# Tuning a minibinder against a Bacteroidota 2OG-Fe(II) oxygenase

The target is a 2OG-Fe(II) oxygenase from Bacteroidota, possibly one domain of a larger protein. The site combines two helical stretches, a hydrophobic loop and charged residues on nearby strands and loops.

Target sequence: MKNEINQFENIADELANNGFAVCDDFISKKHTDDLLGIMNDEEMKFKKAGIGTQDNFQLNTSIRGDYIKWIQYKNAAPATKEYLSKILQLMDYINKTCFLGLKDFESHYTRYPTGTFYKRHIDQLKFNDHRRLTFILYLNKSWIQGDGGELRIYQKNNTFTNIEPVGGRFVCFRSELLEHEVLECKKDRLSITGWMLNELESLKFLK

The starting design is a 78-residue minibinder: MDEINRKYRQILREILKARGANLTDEEIEELYQKFFAATGETDEAIAAVREALAGMSFELRYDLFVMYAQLKRDVHAA

Modelled complex:
Amino acid sequence: MKNEINQFENIADELANNGFAVCDDFISKKHTDDLLGIMNDEEMKFKKAGIGTQDNFQLNTSIRGDYIKWIQYKNAAPATKEYLSKILQLMDYINKTCFLGLKDFESHYTRYPTGTFYKRHIDQLKFNDHRRLTFILYLNKSWIQGDGGELRIYQKNNTFTNIEPVGGRFVCFRSELLEHEVLECKKDRLSITGWMLNELESLKFLK
Amino acid sequence: MDEINRKYRQILREILKARGANLTDEEIEELYQKFFAATGETDEAIAAVREALAGMSFELRYDLFVMYAQLKRDVHAA
Repeated sequence: MKNEINQFENIADELANNGFAVCDDFISKKHTDDLLGIMNDEEMKFKKAGIGTQDNFQLNTSIRGDYIKWIQYKNAAPATKEYLSKILQLMDYINKTCFLGLKDFESHYTRYPTGTFYKRHIDQLKFNDHRRLTFILYLNKSWIQGDGGELRIYQKNNTFTNIEPVGGRFVCFRSELLEHEVLECKKDRLSITGWMLNELESLKFLK
Repeated sequence: MDEINRKYRQILREILKARGANLTDEEIEELYQKFFAATGETDEAIAAVREALAGMSFELRYDLFVMYAQLKRDVHAA
């Protein structure tokens, strides 16, 4: 669709200008509601997210309080596959127009229960991490100012931009560059989070 | 157009120096000409840039992407 190409062009322009991009209505309200229904399925089994990698891995709710479930494209629900197919199209557009050489992506469902947060951090770990762009799709209904849960993206001189997690909103930013946090949410906060990688995640990410 | 070319040749040299890329003057001019041609947005010109950047670090590619976005805007506005 013409609107989809304009969305991708605007995302690329914002990435060039700011290092991050925000795109409202990245998916339709119906599509957002379908994804929300998948996350609320009682058979979904979320796990507490940790910090660190390998020998330094730990669970620490004083630092982050979200729960996650990794997504395998091959067996994902139809609405999730539809979203991830759009991510593939965006990645192809970025590679063609921005020359960034992105090869794969990984993603998970993310739930922040009421009262939880994630303290200021950077998504790319220094040791052997291939994450280059972070992307987030928000699924929350009726999110208004005062509900908390903002994504705070830090910029030079500790200035920052707050981004409310409104449903259908897509955020994309440089994983290695932009420190960010999730402020305490006053309602359950639901999203799909992912990373575009400069190496293949696995051969399992096939059509 | 001569001022745009002088500006972005200098910006390209600064990016390459800051990232430790060791290109000769001839290689730098060839790379610049590929970016300039790509502002016309033909598939051939875009592919030439993509191929020239193969093997470069992500950080260098990103700096060059930022430069290209600016160059393209200036060329299209001229």

Every structure and binding effect described here is a computational prediction, not a measurement.

In the starting model, binder helices 2, 3 and 4 gather around the target's loop residue F99. Helix 4 also runs across the target's L100, with L15 and A16 on one side and R132, R174 and E176 on the other. Each candidate is made from the best design so far, the incumbent, and compared with it.

## Around the target's F99

The first candidate carries V49F, and the predicted effect on binding is strongly unfavorable. The binder's V49, in helix 3, rests against the target's F99. Phenylalanine still touches that ring, but its neighbors change: binder F35 loses F99, and binder I46 moves from the target's K96 to F99. The likely problem is crowding, with the larger side chain upsetting a pocket that valine already fits.

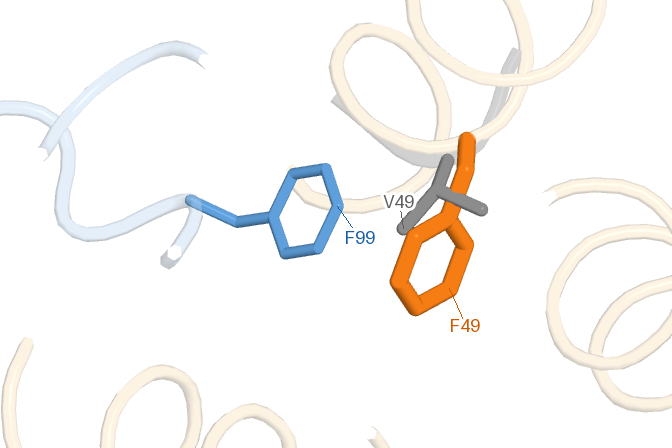
V49F beside the target's F99, with the old side chain in gray, the new one in orange and target residues in blue. These views use one predicted model apiece and draw its polar contacts as dashes; some don't hold up in repeat predictions, and the text doesn't count them.

## Along helix 4

The binder bearing H76K is predicted to perform about like the incumbent. Position 76 lies near the end of helix 4, where neither histidine nor lysine makes lasting contact with the target. The added positive charge apparently has nothing to act on, and the mutation is not kept.

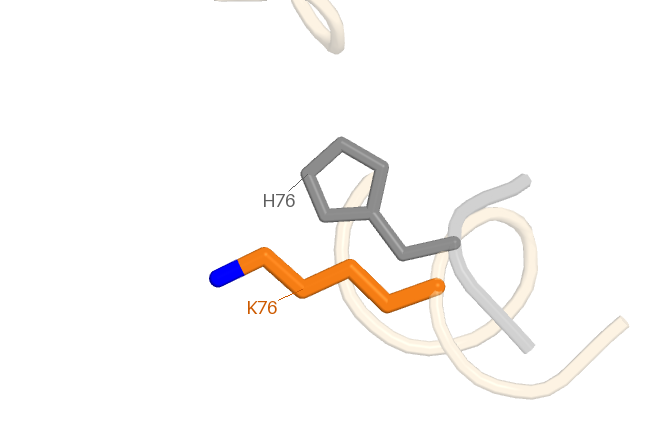
H76K, with no target residue near enough to be drawn.

With F58M, the binder is expected to engage the target far less tightly than the incumbent does. The binder's F58, at the other end of helix 4, lies against the target's L100 and R132. An aromatic ring suits that pairing, since it can cover a leucine while offering a flat face to an arginine. Methionine is hydrophobic but flexible and lacks that face, which may be why this candidate cannot be placed reliably on the target.

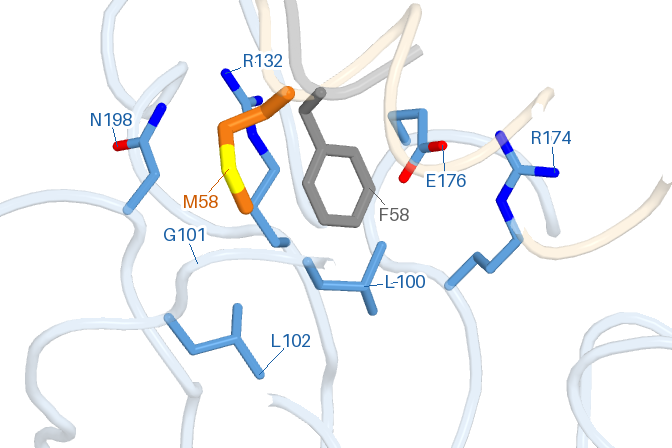
F58M among the target's L100, L102, R132, R174 and E176.

The E59R variant's affinity is estimated to be far lower than the incumbent's. The binder's E59 forms a salt bridge with the target's R132, although it also sits near the acidic E176. Arginine gives up the bridge and brings a positive charge close to the target's R174, while binder I46 loses touch with the target's K96. The two target arginines seem to matter more here than the glutamate does.

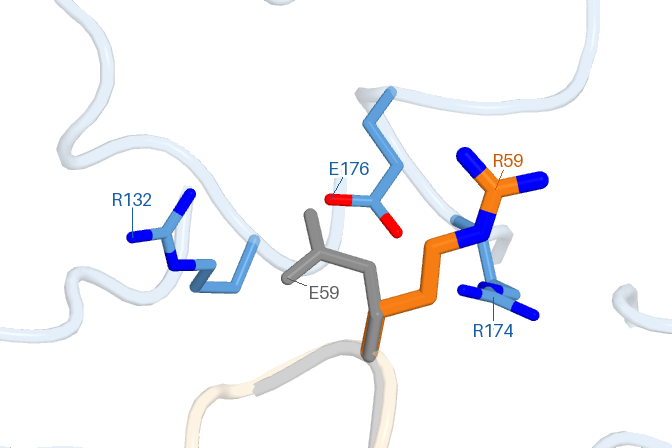
E59R with the target's R132, R174 and E176.

The thing to know about F65Y is that it greatly weakens the modelled interaction. The binder's F65, midway along helix 4, sits in a hydrophobic hollow formed by the target's L15, A16, C98 and L100. Tyrosine keeps A16 and C98 and hydrogen bonds to the backbone of the target's A12, but lets go of both leucines. Binder E59 also draws away from the target's E176. Accommodating the hydroxyl probably costs more in packing than the hydrogen bond repays.

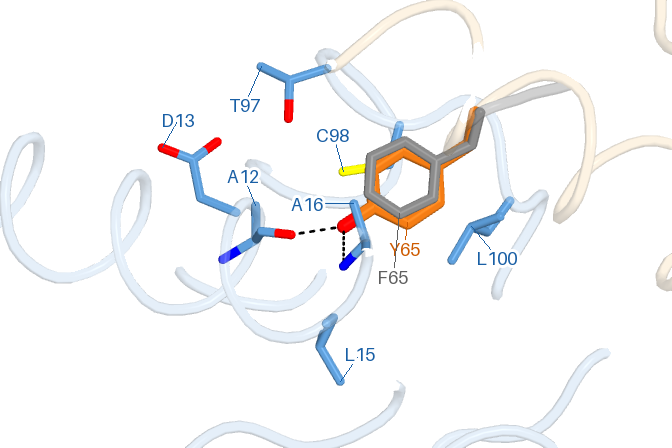
F65Y with the target's A12, L15, A16, C98 and L100.

For F65L, the predicted binding verdict is much worse. Leucine keeps the position nonpolar, yet no dependable pose emerges, so there are no new contacts to read. Presumably a shorter, branched side chain cannot span the target's hollow from L15 to L100 as the ring does. The starting design remains the incumbent.

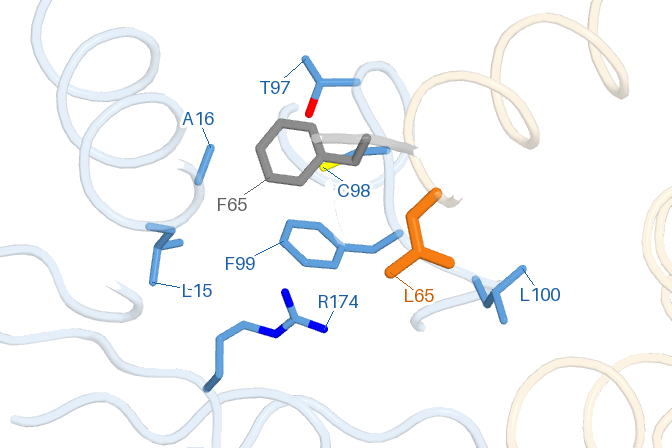
F65L with the target's L15, A16, C98 and L100.

## The flanks of the target's F99 loop

A48P and R61K arrive together, and the computed call is favorable. Binder position 48, in helix 3, has no stable target contact as either alanine or proline. In helix 4, R61 hydrogen bonds to the backbone of the target's F99 and leans on L100, whereas lysine keeps only the L100 contact.

Elsewhere, binder R50 now lies along the target's K96 and hydrogen bonds to its backbone, while binder I46 loses its hold on that residue. Binder E41 comes near the target's E9, a pairing of like charges. Proline might adjust helix 3 enough to bring R50 in, but neither mutation is tested alone, so neither can take the credit. Both are carried forward in the new incumbent.

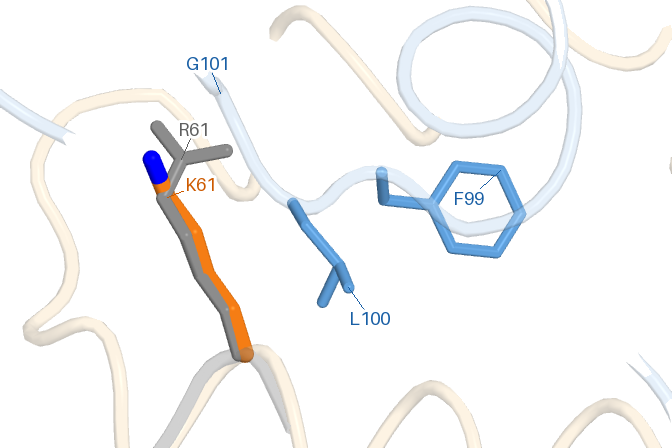
R61K beside the target's F99, L100 and G101.

## The pockets on either side of the target's L100

On this new background, the binder bearing F58M is predicted to underperform the incumbent by a wide margin. The incumbent's F58 still meets the target's L100 and R132, and methionine again leaves the binder without a trustworthy pose. The same result on two backgrounds supports the inference that the ring itself matters.

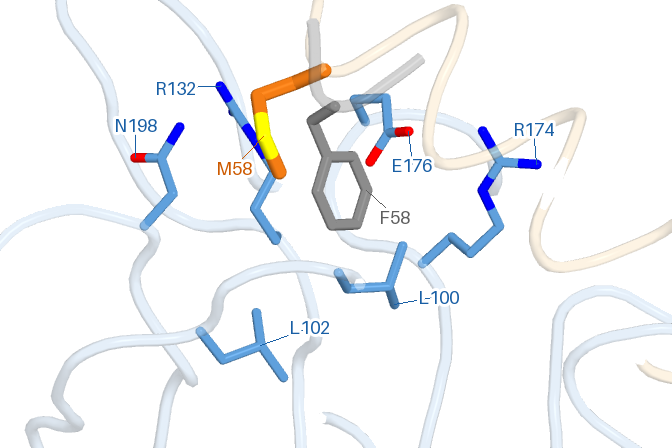
F58M with the target's L100, L102, R132, R174 and E176.

The candidate with F65H is modelled as holding the target far more loosely than the incumbent does. Histidine offers a flat ring, but a smaller and more polar one, in the hollow lined by the target's L15, A16, C98 and L100. The complex has no well-defined arrangement, suggesting that flatness alone is not enough.

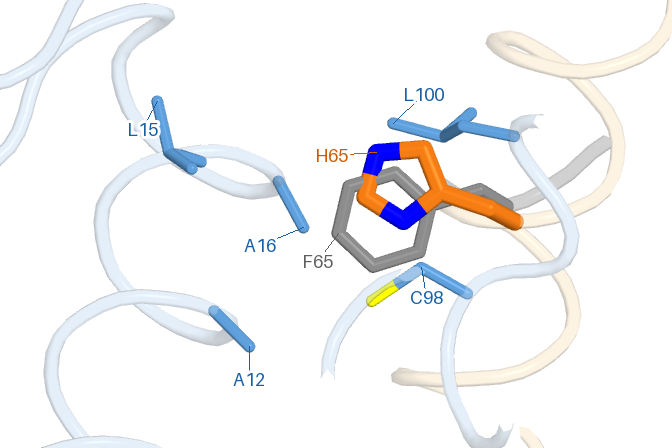
F65H with the target's A12, L15, A16, C98 and L100.

Estimated affinity for the F65M variant falls far below the incumbent's. Methionine is nonpolar and fairly long, but it too gives no credible placement in place of the ring's contacts. Taken with tyrosine, leucine and histidine, this suggests that the hollow wants a side chain that is broad, rigid and wholly nonpolar.

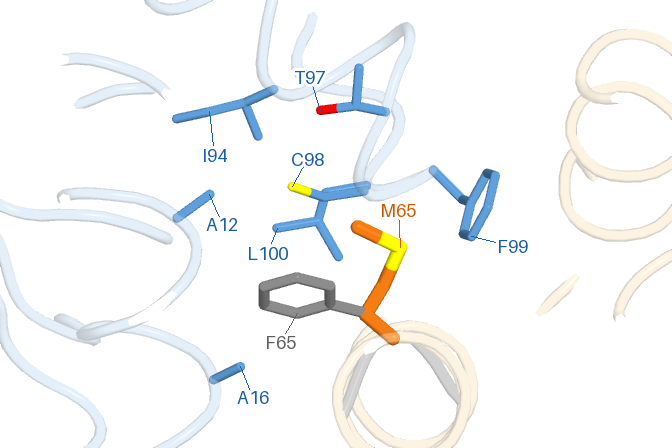
F65M, laid onto the earlier design's pose, with the target's A12, A16, C98, F99 and L100.

## Helix 3 against the target's F99

L53V strengthens the predicted interaction with the target. Both leucine and valine at this helix 3 position touch the target's F99, and the difference appears elsewhere: binder F65 now reaches F99 as well. Trimming the side chain may let the target's ring settle closer to helix 4, though the contacts only hint at this. V53 joins P48 and K61 in the incumbent.

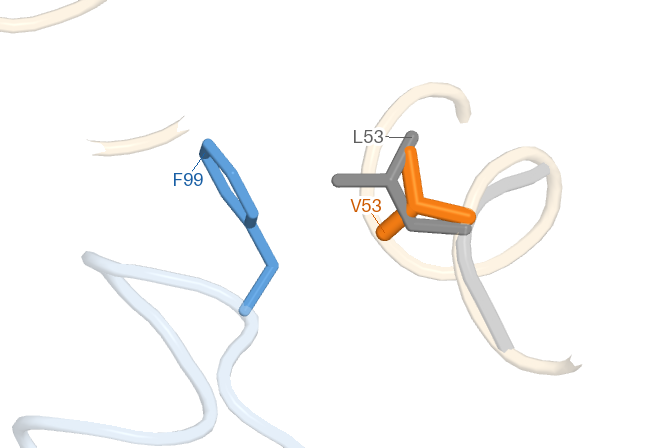
L53V beside the target's F99.

## Helix 4 between the target's L15 and R132

With F58L and Y62T together, the computed verdict is that binding worsens greatly. The binder's Y62, one turn from F58, lies against the target's L100 and R174 and hydrogen bonds to the backbone of L15. This candidate replaces both rings with smaller side chains and cannot be positioned with confidence. Lost coverage of the target's L100 is a plausible cause, but the blame cannot be divided between the mutations.

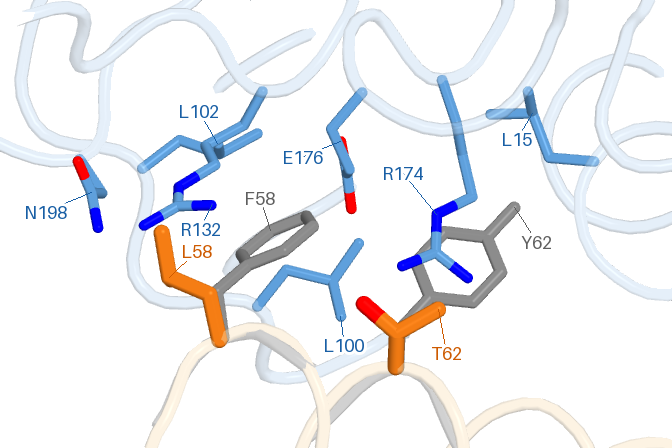
F58L and Y62T, laid onto the earlier design's pose, with the target's L15, L100, R132 and R174.

For E41M combined with Y62H, the prediction is strongly unfavorable. Methionine removes the charge on the binder loop near the target's E9, which might be expected to ease repulsion. Histidine puts a smaller, more polar ring where Y62 meets the target's L15, L100 and R174. No reliable pose results. Position 62 is the likelier culprit given its contacts, but neither mutation is isolated.

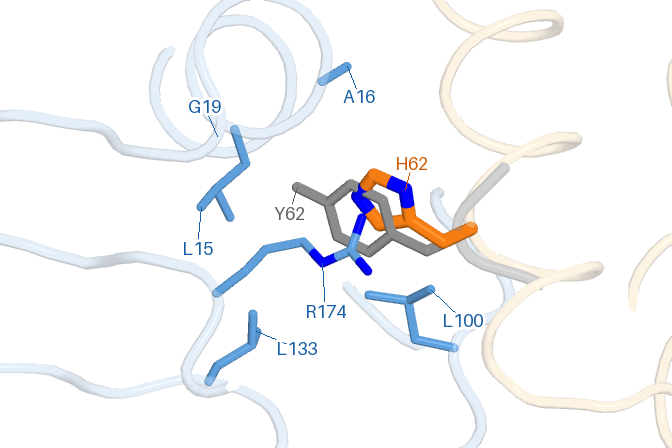
Y62H with the target's L15, A16, L100 and R174.

## Helix 3 at the target's K96 and T97

The binder bearing I46R is predicted to outperform the incumbent. By now the binder's I46 only grazes the target's K96 and T97. Arginine rests against T97 and F99 without any salt bridge, so the gain probably comes from its longer reach across that surface. Binder V53 and F65 both give up contact with the target's F99, evidently a tolerable trade. R46 is carried forward.

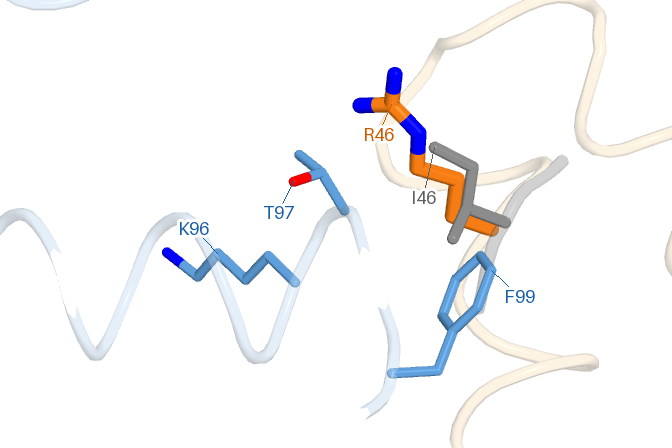
I46R with the target's K96, T97 and F99.

## The rings facing the target's L15

With Y62F, the binder is expected to engage the target about as tightly as the incumbent does. Phenylalanine loses the hydrogen bond to the target's L15 backbone, but nestles against L15 and retains L100 and R174. Binder F65 meanwhile trades the target's L100 for A12. The six-membered ring seems to do most of the work at position 62, with the hydroxyl dispensable. The incumbent keeps its tyrosine.

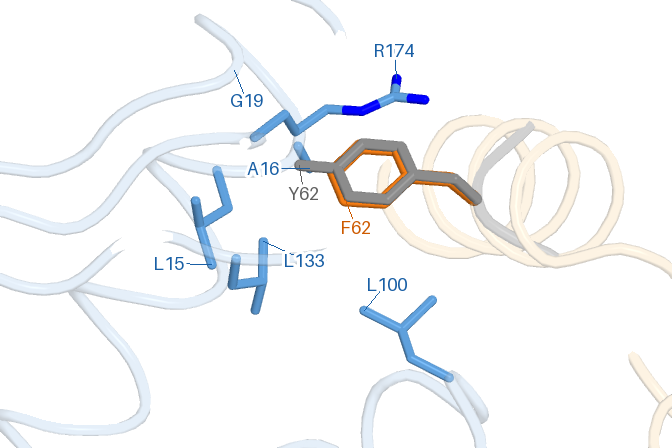
Y62F with the target's L15, A16, L100 and R174.

The variant carrying Y62F and F65Y has an estimated affinity plainly lower than the incumbent's. Binder F62 sits as it does in the single mutant. Binder Y65 again hydrogen bonds to the target's A12 backbone, touching A12, A16 and C98 but losing L15 and L100. A new salt bridge from binder K72 to the target's E9 does not make up the difference. Since Y62F alone is about neutral, the loss points to F65Y, and neither mutation is kept.

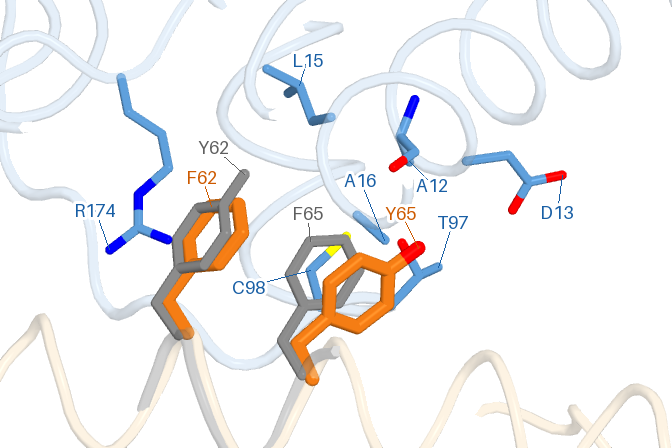
Y62F and F65Y with the target's A12, L15, A16, C98 and R174.

## What the target wants from a binder

The best design carries I46R, A48P, L53V and R61K. It is predicted to bind far better than the starting design, and its interface is modelled with confidence.

Its sequence: MDEINRKYRQILREILKARGANLTDEEIEELYQKFFAATGETDEARAPVREAVAGMSFELKYDLFVMYAQLKRDVHAA

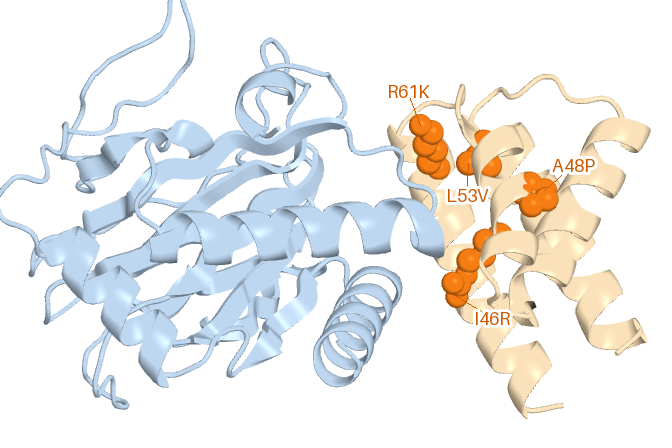
The whole final complex, with the target in pale blue, the binder in pale orange and side chains that differ from the start as orange spheres.

The predictions favor three aromatic rings on binder helix 4 around the target's L100: phenylalanine at 58, tyrosine or phenylalanine at 62, and phenylalanine at 65. Beside them, glutamate at binder position 59 pairs with the target's R132.

Around the target's F99, the favored arrangement keeps binder F35 and Y68 in contact, with compact valines at 49 and 53. Long arginines at binder positions 46 and 50 cover the target's K96, T97 and F99. Binder P48 and K61 are supported only as a pair.

The models argue against extra bulk at binder position 49, a positive charge at 59, and giving up the ring at 58. At 65, they disfavor both non-aromatic and polar replacements, even one that gains a hydrogen bond.